# A minibinder for the RsbRD N-terminal domain protein

The target is the RsbT co-antagonist protein RsbRD N-terminal domain-containing protein from Chlorobiaceae.

Target sequence: MSTTWDRVIRENRNEILRRWQEGVLDLFSEKIAPGSPIGAALADGMGMILDGFALGSERCSDGLERVARILAVHPIRPSRSMSMFMHLKTILLSVAPDGADSEACSSRIETLTLEAFDSFMAHREKIYQLKVEEALGRMHMLQRSVQS

Starting binder sequence: MSQEEFKKLILEALASKDPKQKLMVAFQENADDVIEENSDKLTESDKLVIEYGKYMTDKKTLLWAAKRVVKIFS

Structure prediction before any mutation:
Amino acid sequence: MSTTWDRVIRENRNEILRRWQEGVLDLFSEKIAPGSPIGAALADGMGMILDGFALGSERCSDGLERVARILAVHPIRPSRSMSMFMHLKTILLSVAPDGADSEACSSRIETLTLEAFDSFMAHREKIYQLKVEEALGRMHMLQRSVQS
Amino acid sequence: MSQEEFKKLILEALASKDPKQKLMVAFQENADDVIEENSDKLTESDKLVIEYGKYMTDKKTLLWAAKRVVKIFS
């Protein structure tokens, strides 16, 4: 990642984050105010991703985990959740000067999307496991009541 | 916050006129303290339900989490 992308993000941080948060909040079926506790938690995680973007995907992992955790507890399809990174790419390319390395940006977005998918699915799996445990417990109780 | 205090708060929210909003507030304000103060008594699954409750915004999911908490602390 070139030092150009670090400068683009740093110089446009507030605009990028505002536009990106707006798009992420649109993923939710319920209206969530940007300043709400959940809106602020999303913005904090997204800010961490932006701050690490030019430095390496490993520098984004705490932010990715925080955002993925919030999205995974909601009934949002994985592909729809991951579309937030395509939105980020669009925003970054729109604020970048002519001649910015669009291939490097796209490559980083692809890496972040795959890492976010892993984190999202890890949380979604934990939620499903909790629900399966509950369903199995109910079935076990019914089996005991039928058996003599 | 103790397990009994949190359970009582969740039961009051479930009985209220607006369970969704009351549950959101209960989880958002208390989940970290409940987990921290009761860490030795909670399984990892129980901690996950309480932790995830902080981020839930829809009524169905909040009701599921609430019912699980009541069961945990019974």

All structures here are computer models of the complex, and the binding outcomes are predicted from them rather than measured.

## The binder's third helix and adjoining loop

Problem: The claim is that the Asp58Trp variant is a better binder than the starting design. Agree or disagree?

Solution: Disagree; it is predicted to bind worse. In the binder's loop, Asp58 only grazes target Glu30 and Pro75. Tryptophan rests against Pro75, but this added packing does not explain the decline. The starting design remains the current lead.

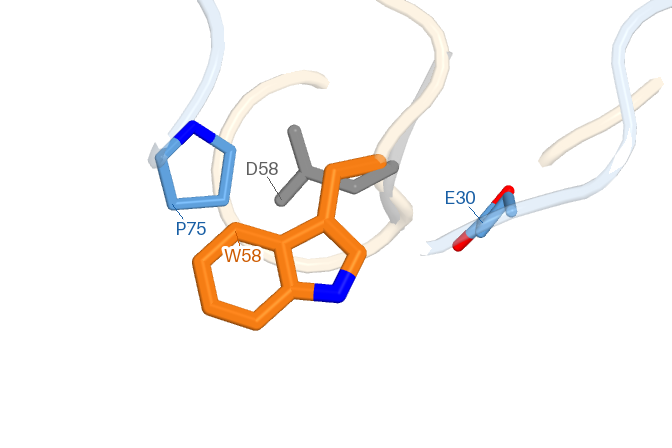
Asp58Trp, with the old side chain in gray, the new one in orange, and target Glu30 and Pro75 in blue. Only one of the repeated predictions is pictured each time, with dashes for its possible hydrogen bonds; the text goes by what most predictions agree on, which may be fewer bonds.

Problem: Is the Ser45Thr variant worth synthesizing if the goal is tighter binding?

Solution: No, it is expected to bind worse. On the binder's third helix, Ser45 lightly touches target Leu130 and Glu133, while threonine settles against Leu130. Its branched side chain may suit this helical site less well.

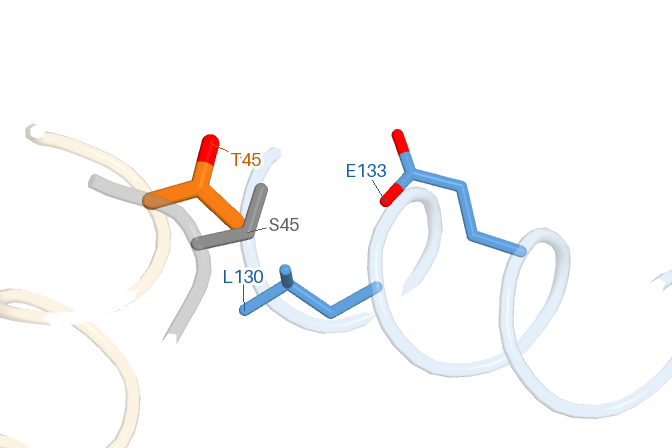
Ser45Thr beside target Leu130 and Glu133.

Problem: Is Met56His with Lys67Arg an upgrade over the current lead for binding?

Solution: Yes, it is a predicted upgrade, and both mutations carry forward. Histidine keeps methionine's contact with target Val73, while position 67, on the binder's fourth helix, has no lasting target contact before or after. Binder Tyr52 gains packing against target Lys126 and Leu130, which may help, though neither mutation can be credited alone.

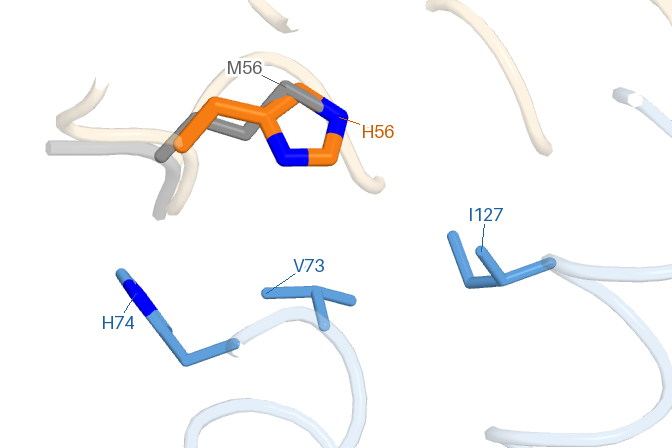
Met56His with target Val73, His74 and Ile127.

Problem: Weaker or stronger: the binder with Ser45Thr and Lys54Leu?

Solution: Much weaker, by prediction. Binder Ser45 grazes target Leu130 and Glu133, and Lys54, on the same helix, sits near the similarly charged target Arg69. Removing that repulsion might seem helpful, yet the variant cannot be placed reliably on the target. Ser45Thr is unfavorable alone, but leucine's share is unknown.

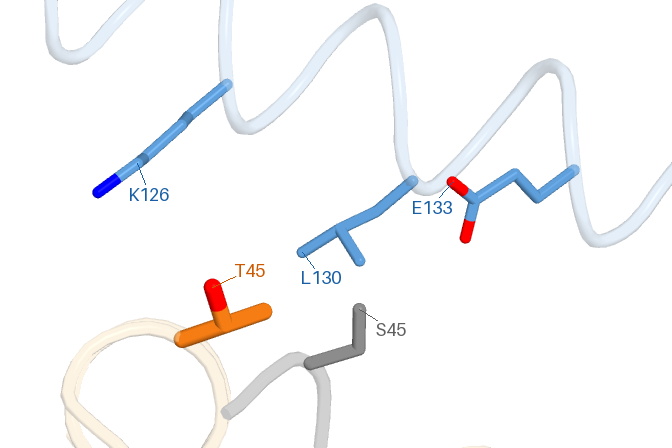
Ser45Thr near target Lys126, Leu130 and Glu133.

## Packing across the binder's helices

Problem: In terms of binding, is the variant with Gln28Asp, Tyr55Arg and Asp58Tyr an improvement or a regression?

Solution: A large predicted regression. In the current lead, Gln28 lies against target Pro37, Asp58 brushes target Glu30, and Tyr55 contacts target Arg69 and Ile70, with a backbone hydrogen bond to His74. The variant has no dependable bound arrangement, possibly because two packing residues become charged.

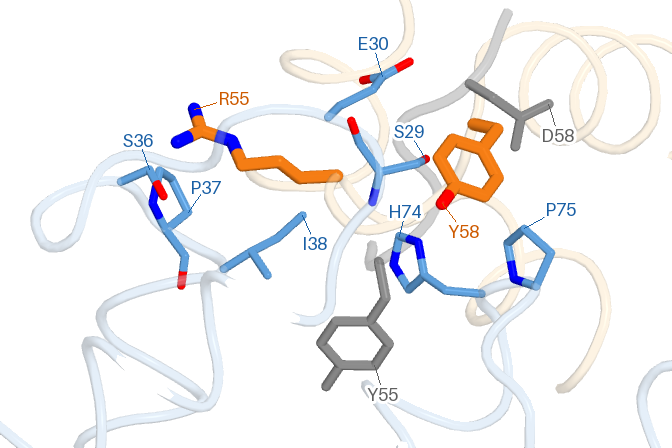
Tyr55Arg and Asp58Tyr overlaid on the earlier design's pose, near target Glu30, Pro37, Ile38, His74 and Pro75.

Problem: The claim is that the Leu48Asp variant binds better than the current lead. Agree or disagree?

Solution: Disagree; its computed binding is worse. Leu48, on the binder's third helix, leans on target Lys126. The shorter aspartate only skims Lys126 and Leu130, and binder Thr57 loses its packing against target His74. Here the mutation appears to give up nonpolar contact without gaining a salt bridge.

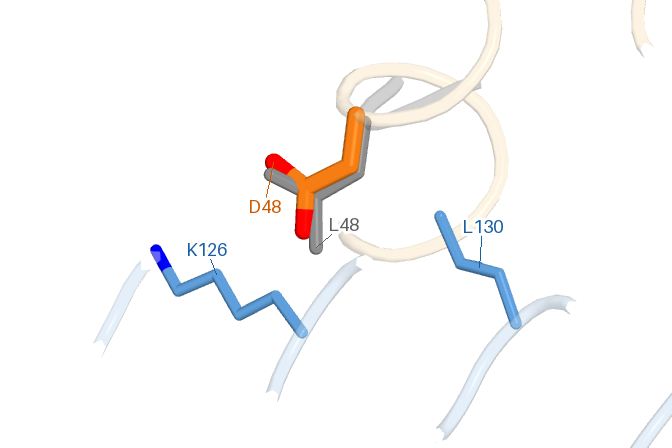
Leu48Asp with target Lys126 and Leu130.

Problem: Is the Gln28His variant worth making for tighter binding?

Solution: No, it is predicted to bind far worse. Gln28, on the binder's second helix, rests on target Pro37, and with histidine there the model finds no convincing placement. A rigid ring may fit poorly where the flexible glutamine lies.

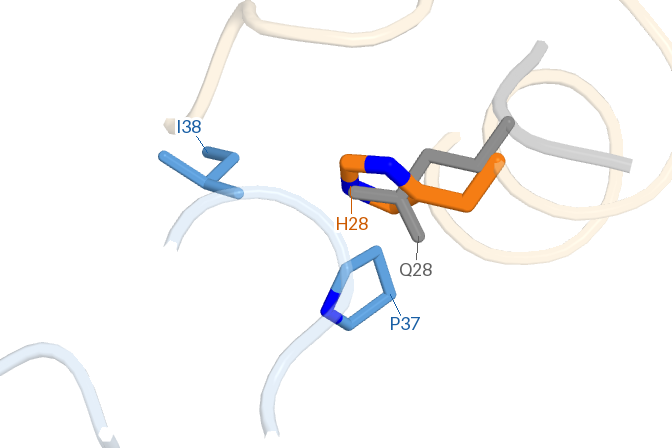
Gln28His beside target Pro37 and Ile38.

Problem: Is the combination of Leu48Gln, Tyr52Ser and Asp58Pro an upgrade for binding?

Solution: No, it is a steep predicted downgrade. Binder Tyr52 ordinarily contacts target Arg69, Val73, Lys126, Ile127 and Leu130 and hydrogen-bonds to His123. Binder Leu48 meets target Lys126, while Asp58 hardly reaches target Glu30. The variant's binding position is uncertain. Serine cannot fill the space of the tyrosine ring, a plausible cause, although the other mutations may contribute.

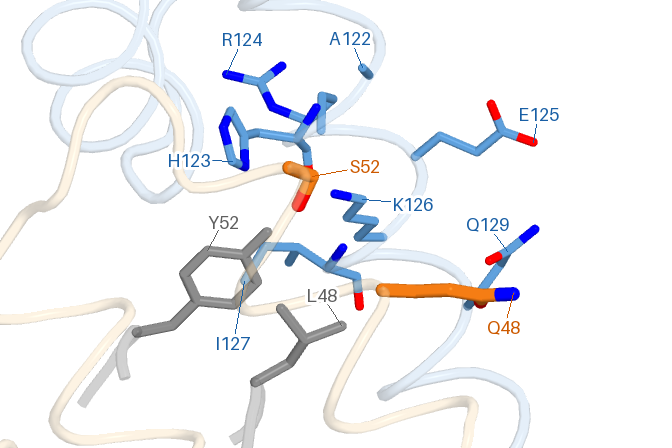
Tyr52Ser and Leu48Gln overlaid on the earlier design's pose, near target His123, Lys126 and Ile127.

Problem: Weaker or stronger: the binder with Val49Asp, Tyr55Ile and Trp64Asn?

Solution: Far weaker, as modelled. In the current lead, Val49 touches target Leu130, and Tyr55 covers target Arg69 and Ile70. Binder Trp64 spans target Leu130, Lys131 and Glu134, hydrogen-bonding to the glutamate. No trustworthy complex emerges for the variant. Removing both rings while putting a charge beside Leu130 probably undermines nonpolar packing.

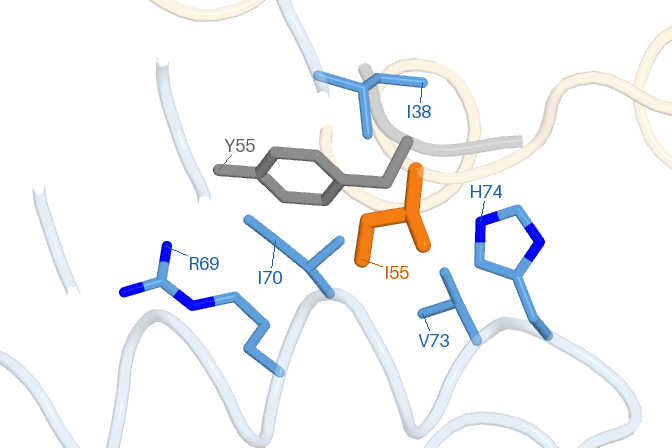
Tyr55Ile overlaid on the earlier design's pose, near target Arg69, Ile70, Val73 and His74.

## The patch around target Val73 and Ile127

Problem: For binding, is the His56Phe variant an improvement or a regression over the current lead?

Solution: A predicted improvement, and it becomes the current lead. Phenylalanine keeps the loop's contact with target Val73 and also reaches Ile127. Binder Trp64 now meets Ile127 too, though it loses its hydrogen bond to target Glu134. A larger, nonpolar ring likely suits this hydrophobic patch better than histidine.

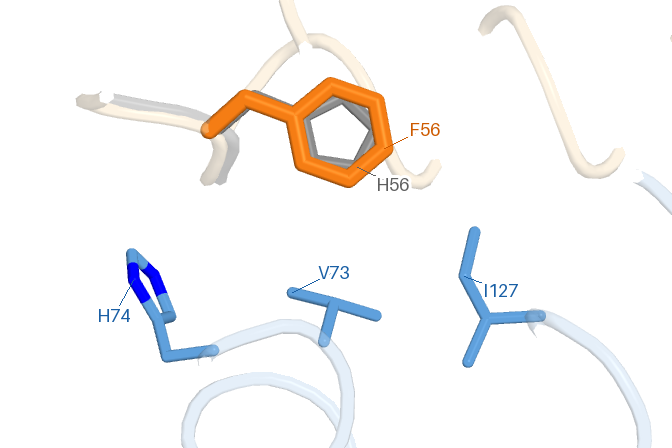
His56Phe with target Val73, His74 and Ile127.

Problem: The claim is that Leu48Asp, Phe56Met and Lys71Gln together make a better binder. Agree or disagree?

Solution: Disagree; predicted binding is about equal, so the current lead stays. Binder Asp48 keeps leucine's contact with target Lys126 and adds a salt bridge. On the fourth helix, Gln71 touches target Glu134 and Gly137 and hydrogen-bonds to the Glu134 backbone, whereas lysine has no stable partner. Binder Met56 retains target Val73 but loses Ile127, as does Trp64. The gains and losses may cancel.

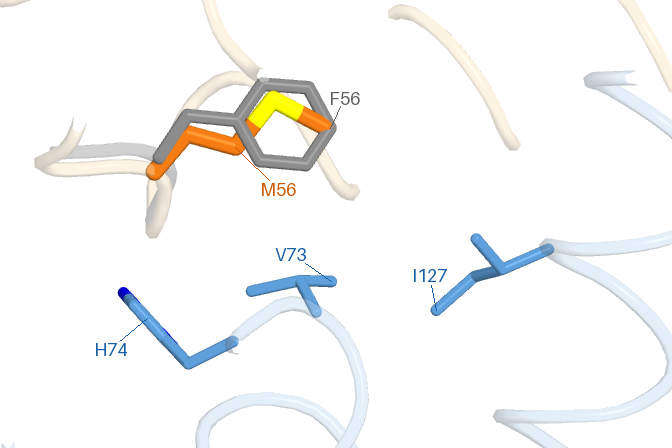
Phe56Met beside target Val73, His74 and Ile127.

## The binder's second helix

Problem: Is the variant with Met24Phe and Lys71Gln worth synthesizing for tighter binding?

Solution: No, it is expected to bind far worse. Neither original residue holds a target contact. Binder Phe24 reaches target Ile38, while Gln71 finds no partner this time. Binder Trp64 regains its hydrogen bond to target Glu134, but Thr57 stops packing against target His74. These shifts do not readily explain so large a drop.

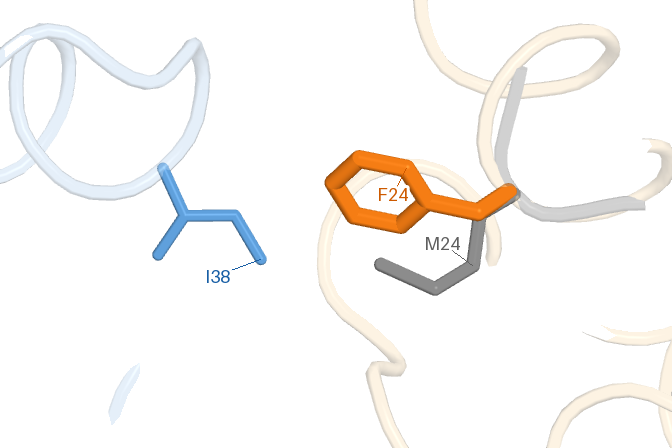
Met24Phe with target Ile38.

Problem: Is Met24Phe with Leu48Asp an upgrade over the current lead?

Solution: No, computed binding takes a large downgrade. Unlike methionine, binder Phe24 lies against target Pro37 and Ile38, and Asp48 adds a salt bridge to its position's existing contact with target Lys126. Binder Trp64 loses target Ile127. Suspicion falls on Met24Phe, which the previous variant shares.

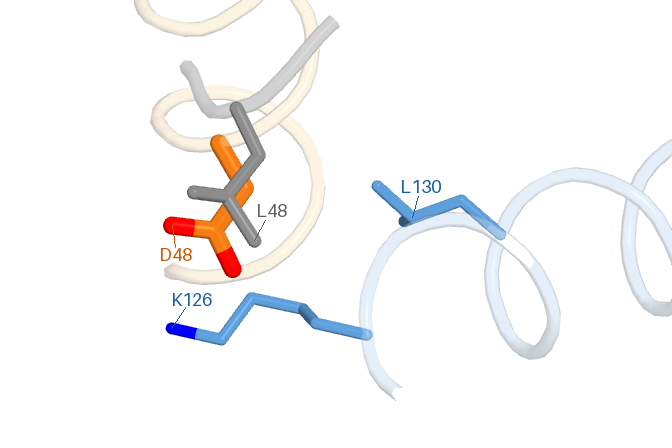
Leu48Asp near target Lys126 and Leu130.

Problem: Weaker or stronger: the binder with Pro19Lys?

Solution: Weaker, by prediction. Neither side chain at this second-helix position consistently touches the target. Elsewhere, binder Arg68 gains a salt bridge to target Glu134 and Trp64 loses target Ile127. The contacts offer no direct explanation.

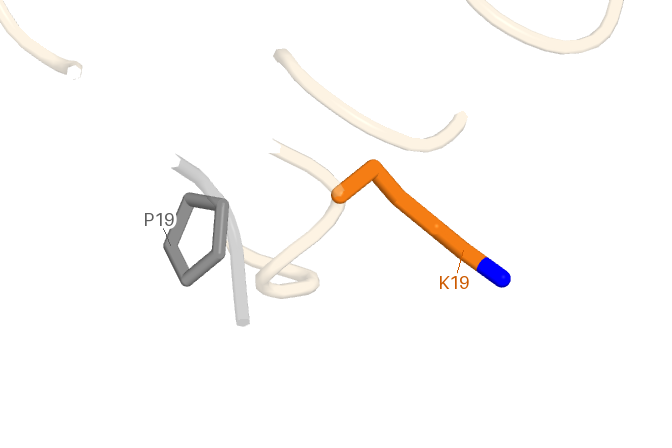
Pro19Lys, with no target residue near enough to draw.

Problem: In terms of binding, is Met24Phe alone an improvement or a regression?

Solution: A large predicted regression, so this mutation is harmful even unaccompanied. Phenylalanine again reaches target Ile38, where methionine has no lasting contact, and binder Thr57 loses its packing against target His74. The bulky ring may disturb how the binder sits, despite adding a contact.

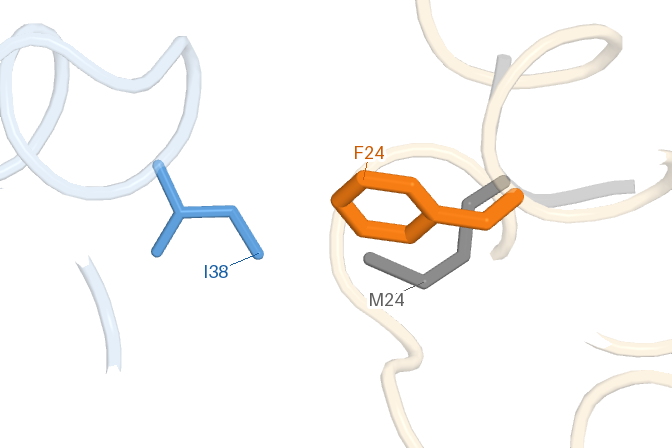
Met24Phe beside target Ile38.

## The target helix bearing Lys126 and Lys131

Problem: The claim is that the variant with Leu48Asp, Thr61Glu and Lys71Gln binds better than the current lead. Agree or disagree?

Solution: Agree, it is predicted to bind better, and all three mutations are kept. Where binder Leu48 simply rests on target Lys126, aspartate also forms a salt bridge with it and contacts Leu130. On the binder's fourth helix, Glu61 turns threonine's faint contact with target Lys131 into another salt bridge. Gln71, replacing an unengaged lysine, just brushes target Glu134 and Arg138. Binder Thr57 gains a hydrogen bond to target Glu30, while Phe56 and Trp64 lose target Ile127. Charge pairing plausibly outweighs that loss, though no single mutation can take the credit.

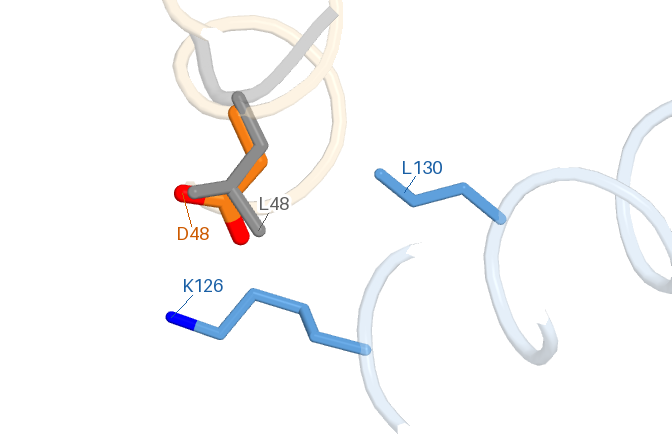
Leu48Asp alongside target Lys126 and Leu130.

## The whole interface

This last variant is the best overall, with far better predicted binding than the starting design. It carries Leu48Asp, Met56Phe, Thr61Glu, Lys67Arg and Lys71Gln.

Final binder sequence: MSQEEFKKLILEALASKDPKQKLMVAFQENADDVIEENSDKLTESDKDVIEYGKYFTDKKELLWAARRVVQIFS

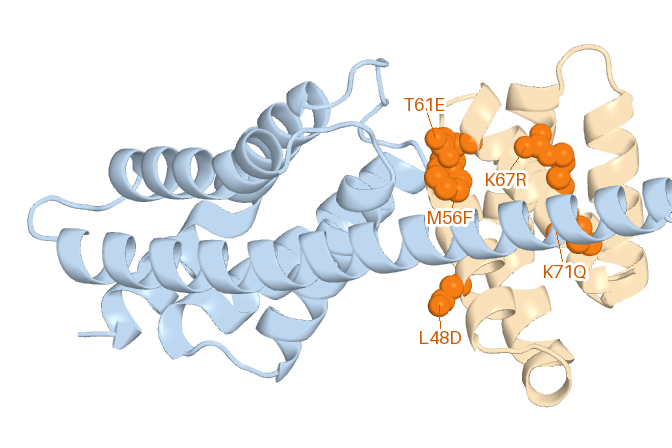
The final complex, with the target in pale blue, the binder in pale orange and side chains that differ from the start as orange spheres.

The predictions favor a binder with an aromatic, nonpolar center: Tyr52 spanning target Val73, Ile127 and their neighbors, Tyr55 on target Arg69 and Ile70, Phe56 on target Val73, and Val49 and Trp64 on target Leu130. Among these, only Phe56 is supported by a single mutation.

Around that center, they favor complementary charges, with binder Asp48 and Glu61 facing target Lys126 and Lys131. Asp48 appears in an improved variant only alongside Glu61 and Gln71, and is unfavorable when tried alone. Binder Lys20 and Glu51 keep their original salt bridges to target Glu30 and Arg69.

The predictions also favor keeping binder Pro19, Met24, Gln28, Ser45 and Asp58. They weigh most heavily against phenylalanine at 24, histidine at 28, Ser45Thr paired with Lys54Leu, and combinations that strip away the central aromatic rings.